# Mutating a minibinder against a bacterial 4Fe-4S dicluster protein

The starting design is a helical minibinder of 79 residues, modelled against a bacterial 4Fe-4S dicluster domain-containing protein. All structures and binding effects described here come from computation rather than experiment.

Target sequence: MKRVYPIEERCINCHLCEVACIVEHSQTKDPIAAYHLEGLRFNWEYCADTPDPAEALEWGRPKPLSRCWVEVNGYISLSVSCRHCEEPECVLACKTGALYKAPDGRVLLQEDKCVGCWMCIMACPYGAVSRNPLVKNVPQVRFNGINHHCDLCAAREREAREQHLQEQGEGEFPWLPACVMICPTQALVYEERTLAE

Starting binder sequence: GDFFRILRDKEGLIRFLRRVADKRKDSPEKELVLELIENYDYFFSSDEKRRKAIALILAIIMKYYPDFDIREFYREYFG

A model of the two together, with the target as the first chain:
Amino acid sequence: MKRVYPIEERCINCHLCEVACIVEHSQTKDPIAAYHLEGLRFNWEYCADTPDPAEALEWGRPKPLSRCWVEVNGYISLSVSCRHCEEPECVLACKTGALYKAPDGRVLLQEDKCVGCWMCIMACPYGAVSRNPLVKNVPQVRFNGINHHCDLCAAREREAREQHLQEQGEGEFPWLPACVMICPTQALVYEERTLAE
Amino acid sequence: GDFFRILRDKEGLIRFLRRVADKRKDSPEKELVLELIENYDYFFSSDEKRRKAIALILAIIMKYYPDFDIREFYREYFG
Repeated sequence: MKRVYPIEERCINCHLCEVACIVEHSQTKDPIAAYHLEGLRFNWEYCADTPDPAEALEWGRPKPLSRCWVEVNGYISLSVSCRHCEEPECVLACKTGALYKAPDGRVLLQEDKCVGCWMCIMACPYGAVSRNPLVKNVPQVRFNGINHHCDLCAAREREAREQHLQEQGEGEFPWLPACVMICPTQALVYEERTLAE
Repeated sequence: GDFFRILRDKEGLIRFLRRVADKRKDSPEKELVLELIENYDYFFSSDEKRRKAIALILAIIMKYYPDFDIREFYREYFG
């Protein structure tokens, strides 16, 4: 399967990949609406007990809501995202089966099974798993959130593949994940590599 | 355009964001753009916050200016 790979020497620490990921996973595909809906806006009713103006002013906590993020060490930076490992440690650590390896090789989350134990975060060797603090998708469970990780833009890829098949038939499918598409320096590539390495 | 100068000049950027907010009249999304304007010093208070703010602003620019070349911009902005 194709995966996203960083080329750290090309990364300019611009964070566009994070923005593109947030917009891609929003309903509106509009950067203003996506950031408004995804958490920049402070909800006084929701936070009435312990309002935190500093958290309200942060960019909707985009790290928790984006499925990729830039890590910096000195002058080196790279975008971190799920590697969709062949033998994913996060799936092995997931006790409820909420994380699974799909037939196409993607690591995906069944949200209604996630109990927020964070074993997946601790198990990932790349630090590519985060927390979605919005617990509205886990009824009957009072947690600080659920698993959040890259899905290789699965919904858009499926729609684009169906459209490509109807218009062009079988053949080359020139599709890219949102983070790869937006990267101004081509510091993210979407390609198949040999897994025996 | 002058997006290279706008992104380096506080008053120029604030004027641009006000024009964007005016296009979103009386919507919850307008409040996001106004928060960027009202809290400029916070969003530009560190290198990381500034870079994230610029990234969102560039995504907004690409929404309104579909011919905007993000790769050309970064080559010249950091070049």

The binder engages mainly through helices 3 to 5. Helix 3 lies along target I32, A33, Y35 and H36, with binder F43 reaching target L40 and W59. Helix 4 runs across target H15, L16 and P31, and helix 5 covers target I12, C14, L16 and P184. Binder R24 and K63 form salt bridges with target D30, while binder R51 and R71 hydrogen-bond to the target backbone.

Each step mutates the running best, initially the starting design, and is compared with it. Mutations always refer to the binder.

## Step 1: E31W

E31W leaves computed binding about the same. The glutamate, in helix 3, has no persistent contact with the target, and the tryptophan only grazes target H36. The large ring apparently finds little surface to cover, and the mutation is not kept.

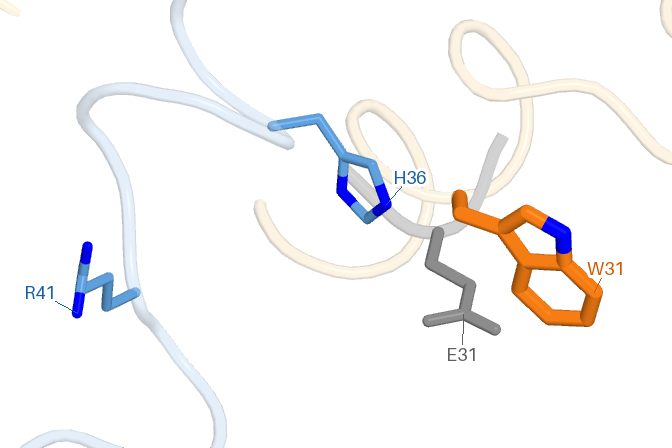
Binder mutation E31W beside target H36 and R41, with the old side chain in gray, the new one in orange and target residues in blue. Only one of the repeated predictions is pictured each time, with dashes for its possible hydrogen bonds; the text follows the consensus of the predictions, so the two can differ.

## Step 2: F43L

F43L is predicted to be tolerated, without gain. The helix 3 phenylalanine rests against target L40 and W59, whereas the shorter leucine makes no lasting contact. Binder L56 also loses touch with target P31. The aromatic contact seems to contribute little, and the running best is unchanged.

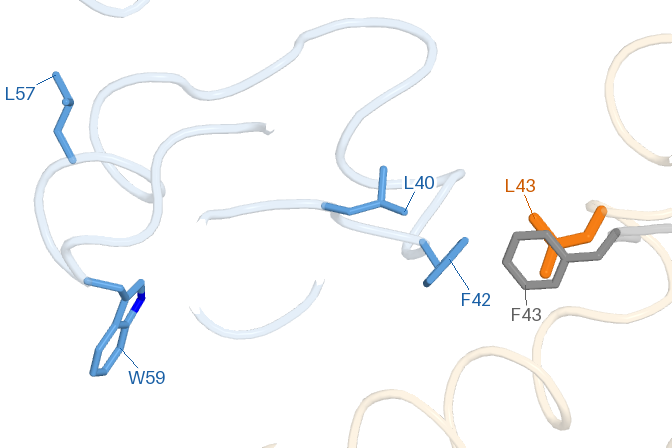
Binder mutation F43L with target L40, F42, L57 and W59.

## Step 3: Y74F

Y74F ranks level with the running best and is not adopted. Either ring at this helix 5 position lies against target I12, C14, L16 and P184, which suggests that the hydroxyl is dispensable on this largely nonpolar patch. Elsewhere, binder Y64 gains a hydrogen bond to target D30.

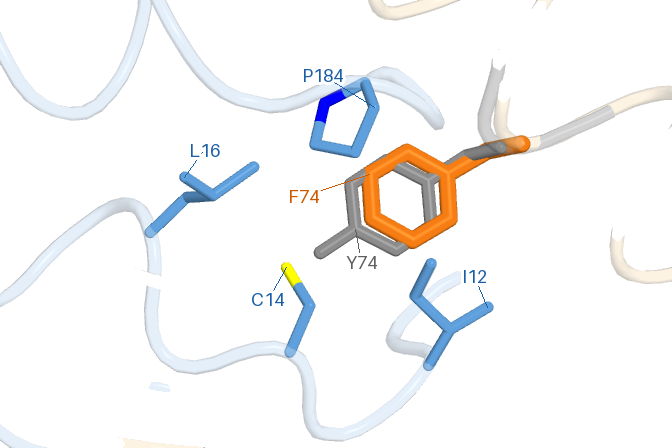
Binder mutation Y74F with target I12, C14, L16 and P184.

## Step 4: E31Q/F43L

Together, E31Q/F43L make no appreciable difference to computed binding. Binder Q31 now reaches target H36, and L43 meets target W44 in place of L40 and W59. Binder L56 leaves target P31, and binder R71 loses its hydrogen bond to the backbone of target C183. Neither mutation is carried forward.

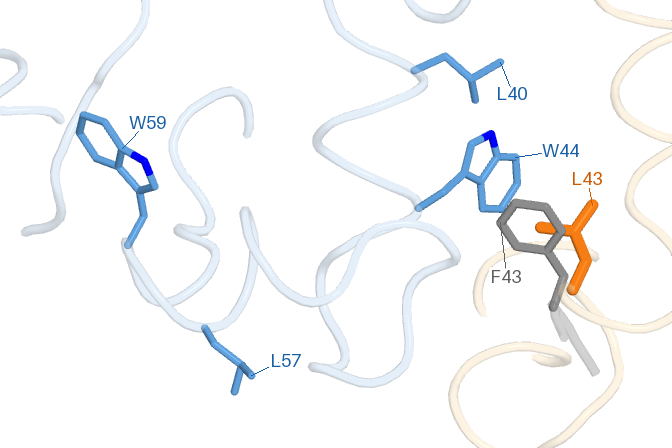
F43L, from the binder pair E31Q/F43L, with target L40, W44, L57 and W59.

## Step 5: K63R

K63R is neutral by the score. In helix 4, the lysine pairs with target D30 and leans on target P31, while the arginine keeps only the P31 contact. That salt bridge therefore appears to matter little. The lysine stays.

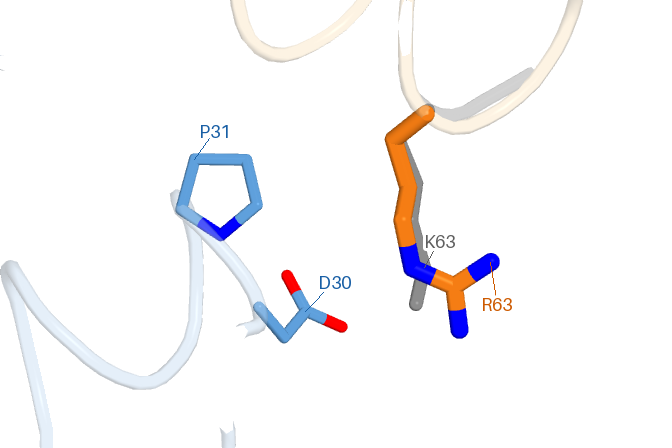
Binder mutation K63R with target D30 and P31.

## Step 6: L36K/L56M

L36K/L56M is predicted to bind worse and is discarded. Binder L36, in helix 3, has no stable target contact, but the lysine hydrogen-bonds to target Y35 and forms a salt bridge with target E45. In helix 4, M56 retains the leucine's contacts with target P31 and Y35 and adds L40.

The binder also moves, separating its E29 from target A33, its A59 from target P31 and its R71 from the target C183 backbone. The displacement may outweigh the new contacts, though neither mutation can be blamed individually.

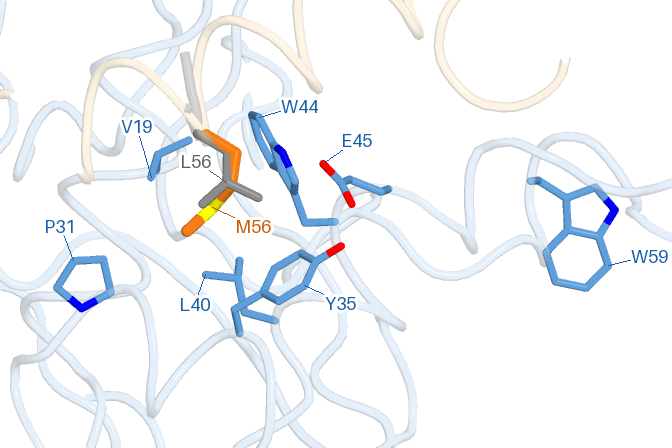
L56M, from the binder pair L36K/L56M, with target V19, P31, Y35, L40, W44, E45 and W59.

## Step 7: E31Q

With E31Q alone, computed binding holds steady. Like the glutamate, the glutamine forms no consistent target contact. Binder Y64 gains a hydrogen bond to target D30, and binder L56 parts from target P31. Position 31 looks peripheral, and the running best stands.

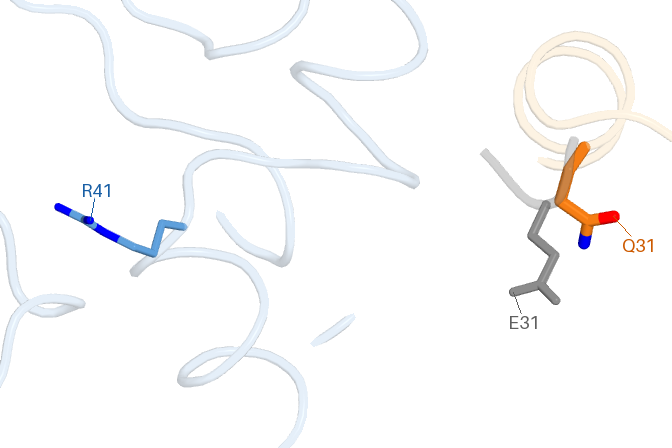
Binder mutation E31Q near target R41.

## Step 8: K52H/A55Y

K52H/A55Y ranks far lower and is rejected. Both positions lie in helix 4, where K52 touches target H15 and A55 sits against target H15 and L16. The mutant cannot be placed reliably on the target, so its contacts are unknown. A tyrosine may be too large for the alanine's space, but the histidine could also contribute.

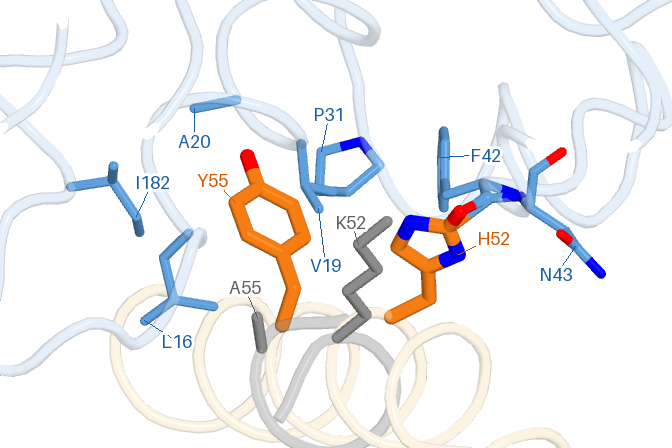
Binder mutations K52H/A55Y with target L16, V19, A20, P31, F42, N43 and I182.

## Step 9: A55L/I60V

A55L/I60V is predicted to be severely damaging and is dropped. Before mutation, binder A55 meets target H15 and L16, and I60, further along helix 4, meets target P31 and I32. Afterwards, no dependable binding mode emerges. Enlargement at position 55 is shared with step 8, making crowding a plausible cause, although the shorter valine may also weaken packing.

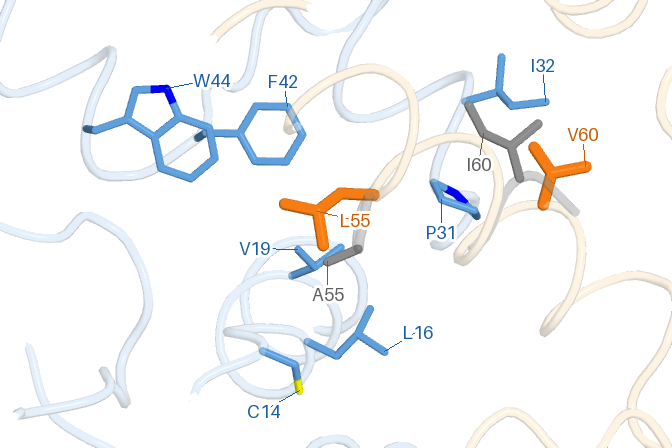
Binder mutations A55L/I60V with target C14, L16, V19, P31, I32, F42 and W44.

## Step 10: F43M

F43M ranks neither higher nor lower. The flexible methionine does not maintain the ring's contacts with target L40 and W59, and binder R71 loses its bond to the target C183 backbone. As with leucine, giving up the ring appears to cost little. The phenylalanine remains.

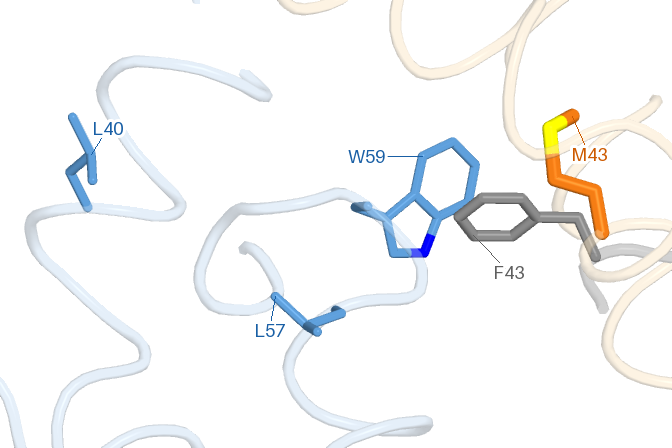
Binder mutation F43M with target L40, L57 and W59.

## Step 11: E29V/Y74F

E29V/Y74F is predicted to bind about as well as the running best and is not retained. In helix 3, E29 lies against target I32 and A33, whereas the valine merely brushes I32. Binder F74 keeps target I12 and P184 but loses C14 and L16. The binder settles differently, with its F4 reaching target C14 and its A59 trading target P31 for V19. These gains and losses may roughly cancel.

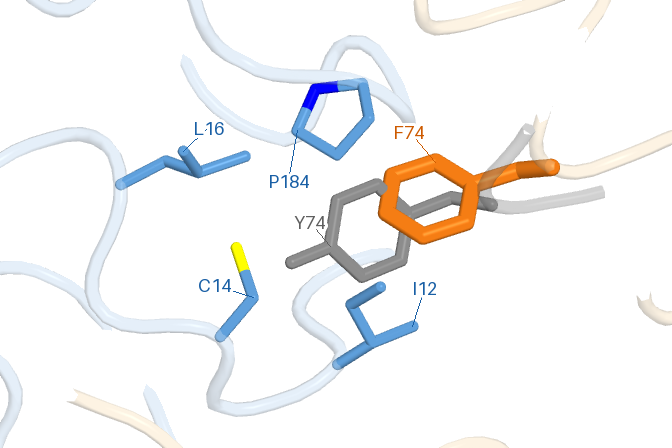
Y74F, from the binder pair E29V/Y74F, with target I12, C14, L16 and P184.

## Step 12: A55D

With A55D, computed binding goes down, so the alanine stays. Its contacts with target H15 and L16 give way to an aspartate that touches target Y35 and forms a salt bridge with target K63. The binder is displaced, and its R51 exchanges hydrogen bonds to the backbone of target I12 and N13 for bonding to H15. This isolated mutation suggests, in line with steps 8 and 9, that the snug site beside target L16 suits a small, nonpolar side chain.

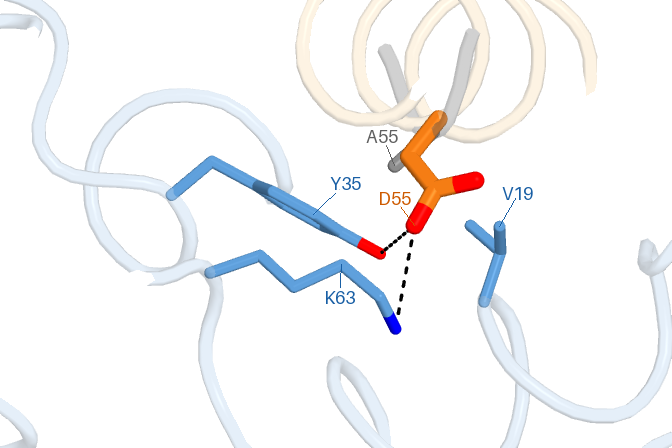
Binder mutation A55D with target V19, Y35 and K63, the old binder being superimposed on the new pose.

## Step 13: E48D

E48D has no evident effect on predicted binding. The helix 4 glutamate stays largely clear of the target, and the aspartate only skims target H15. Shortening an acid at the edge of the interface seems immaterial, and the change is not kept.

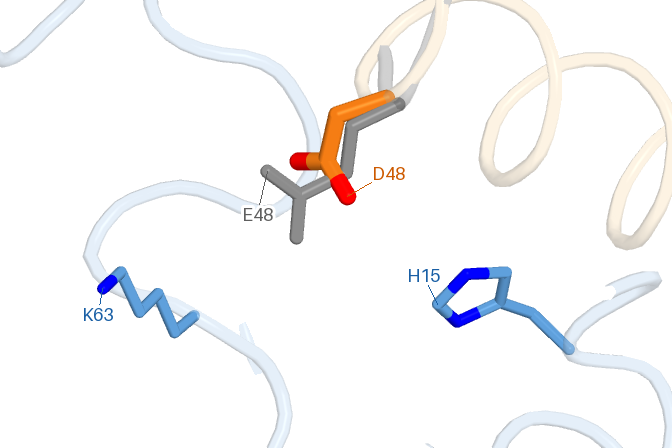
Binder mutation E48D with target H15 and K63.

## Step 14: V20E/E29F

V20E/E29F is on a par with the running best by the score. Binder V20, in helix 2, lightly touches target I32, and the glutamate loses even that. F29 makes only a glancing contact with target I32, replacing the glutamate's fuller contact with I32 and A33. The binder repositions, with its L56 and A59 leaving target P31 while its F4 reaches target C14 and its I70 reaches target P184. Neither mutation is adopted.

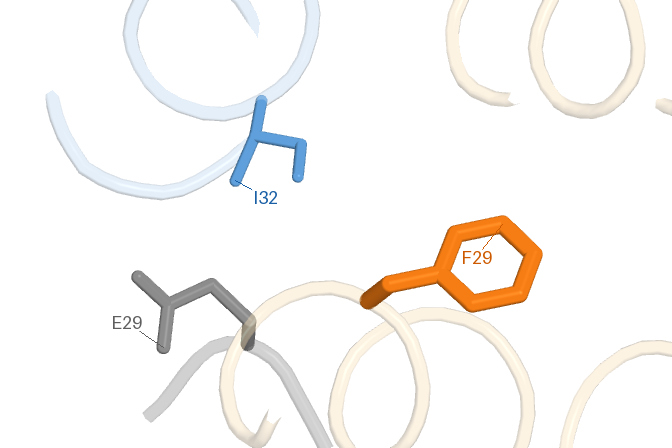
E29F, from the binder pair V20E/E29F, with target I32, the old binder being superimposed on the new pose.

## Step 15: K52P

K52P is predicted to bind better and becomes the running best. The helix 4 lysine touches target H15 but brings its positive charge close to target K63. Proline preserves the H15 contact without that charge, so relief of repulsion is a likely explanation. Histidine would also reduce the charge, but A55Y obscures its effect in step 8. Elsewhere, binder L58 gains contact with target L16, and binder L56 loses target P31.

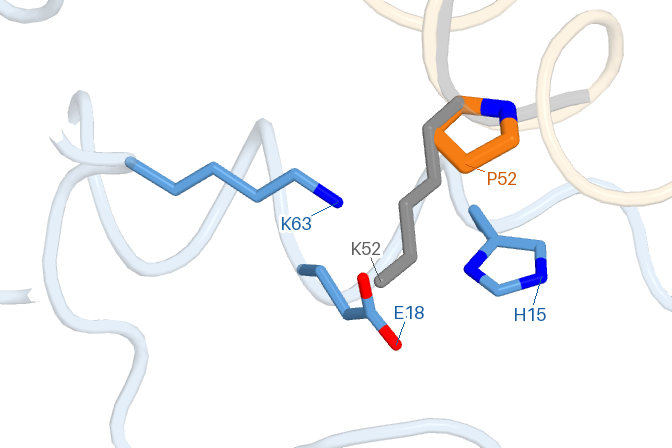
Binder mutation K52P with target H15, E18 and K63.

## Step 16: P28D/K63Y

Added to K52P, P28D/K63Y ranks higher and is carried forward. In helix 3, the backbone hydrogen bond from P28 to target H36 is replaced by D28 resting against that histidine. Binder K63 touches only target P31 in the K52P design, whereas the tyrosine spreads across target K29, D30 and P31.

This broader coverage may outweigh the contacts lost by binder L32 with target I32, binder L58 with target L16 and binder R71 with target C183. Neither mutation is tested alone, so the gain belongs to the pair.

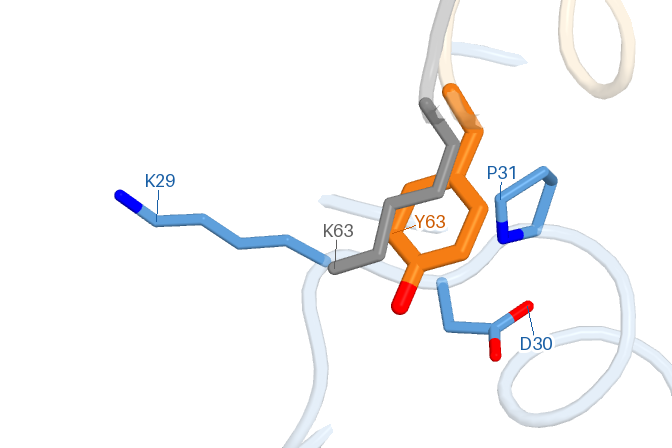
K63Y, from the binder pair P28D/K63Y, with target K29, D30 and P31.

## The resulting design

The best design overall carries P28D/K52P/K63Y and is predicted to bind far better than the starting design.

Final binder sequence: GDFFRILRDKEGLIRFLRRVADKRKDSDEKELVLELIENYDYFFSSDEKRRPAIALILAIIMYYYPDFDIREFYREYFG

Its interface is modelled with confidence. It also includes a salt bridge from binder E35 to target R61 and contacts from binder Y42 to target E55 and E58.

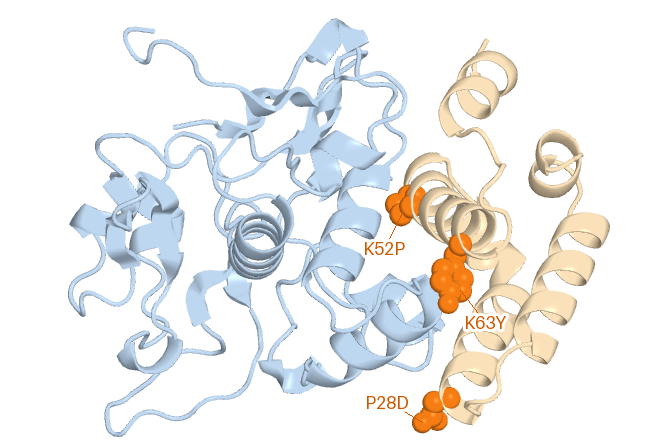
The final complex, with the target in pale blue, the binder in pale orange and the side chains of P28D/K52P/K63Y as orange spheres.

## What the predictions favor

The predictions favor a close, mostly nonpolar fit along helices 4 and 5. Binder A55 sits against target H15 and L16, A59 and I60 cover target P31 and I32, and M62 meets target I182. An aromatic ring at binder position 74, either tyrosine or phenylalanine, works with I70 and F78 to cover the patch around target I12, L16 and P184. Binder R24 pairs with target D30 and binder R51 bonds to the backbone of target I12 and N13, although neither arginine is tested by mutation.

The favored changes are an uncharged proline at binder position 52, near target K63, and, as a pair, aspartate at 28 beside target H36 with tyrosine at 63 over target K29 to P31. Binder positions 29, 31, 43 and 48 accept the substitutions tried without predicted benefit.

The predictions argue against a positive charge at binder position 52, an acid at 55 and, on the evidence of paired mutations, bulk at 55. They also caution against prizing new salt bridges, since those in steps 6 and 12 come with a displaced binder and weaker computed binding.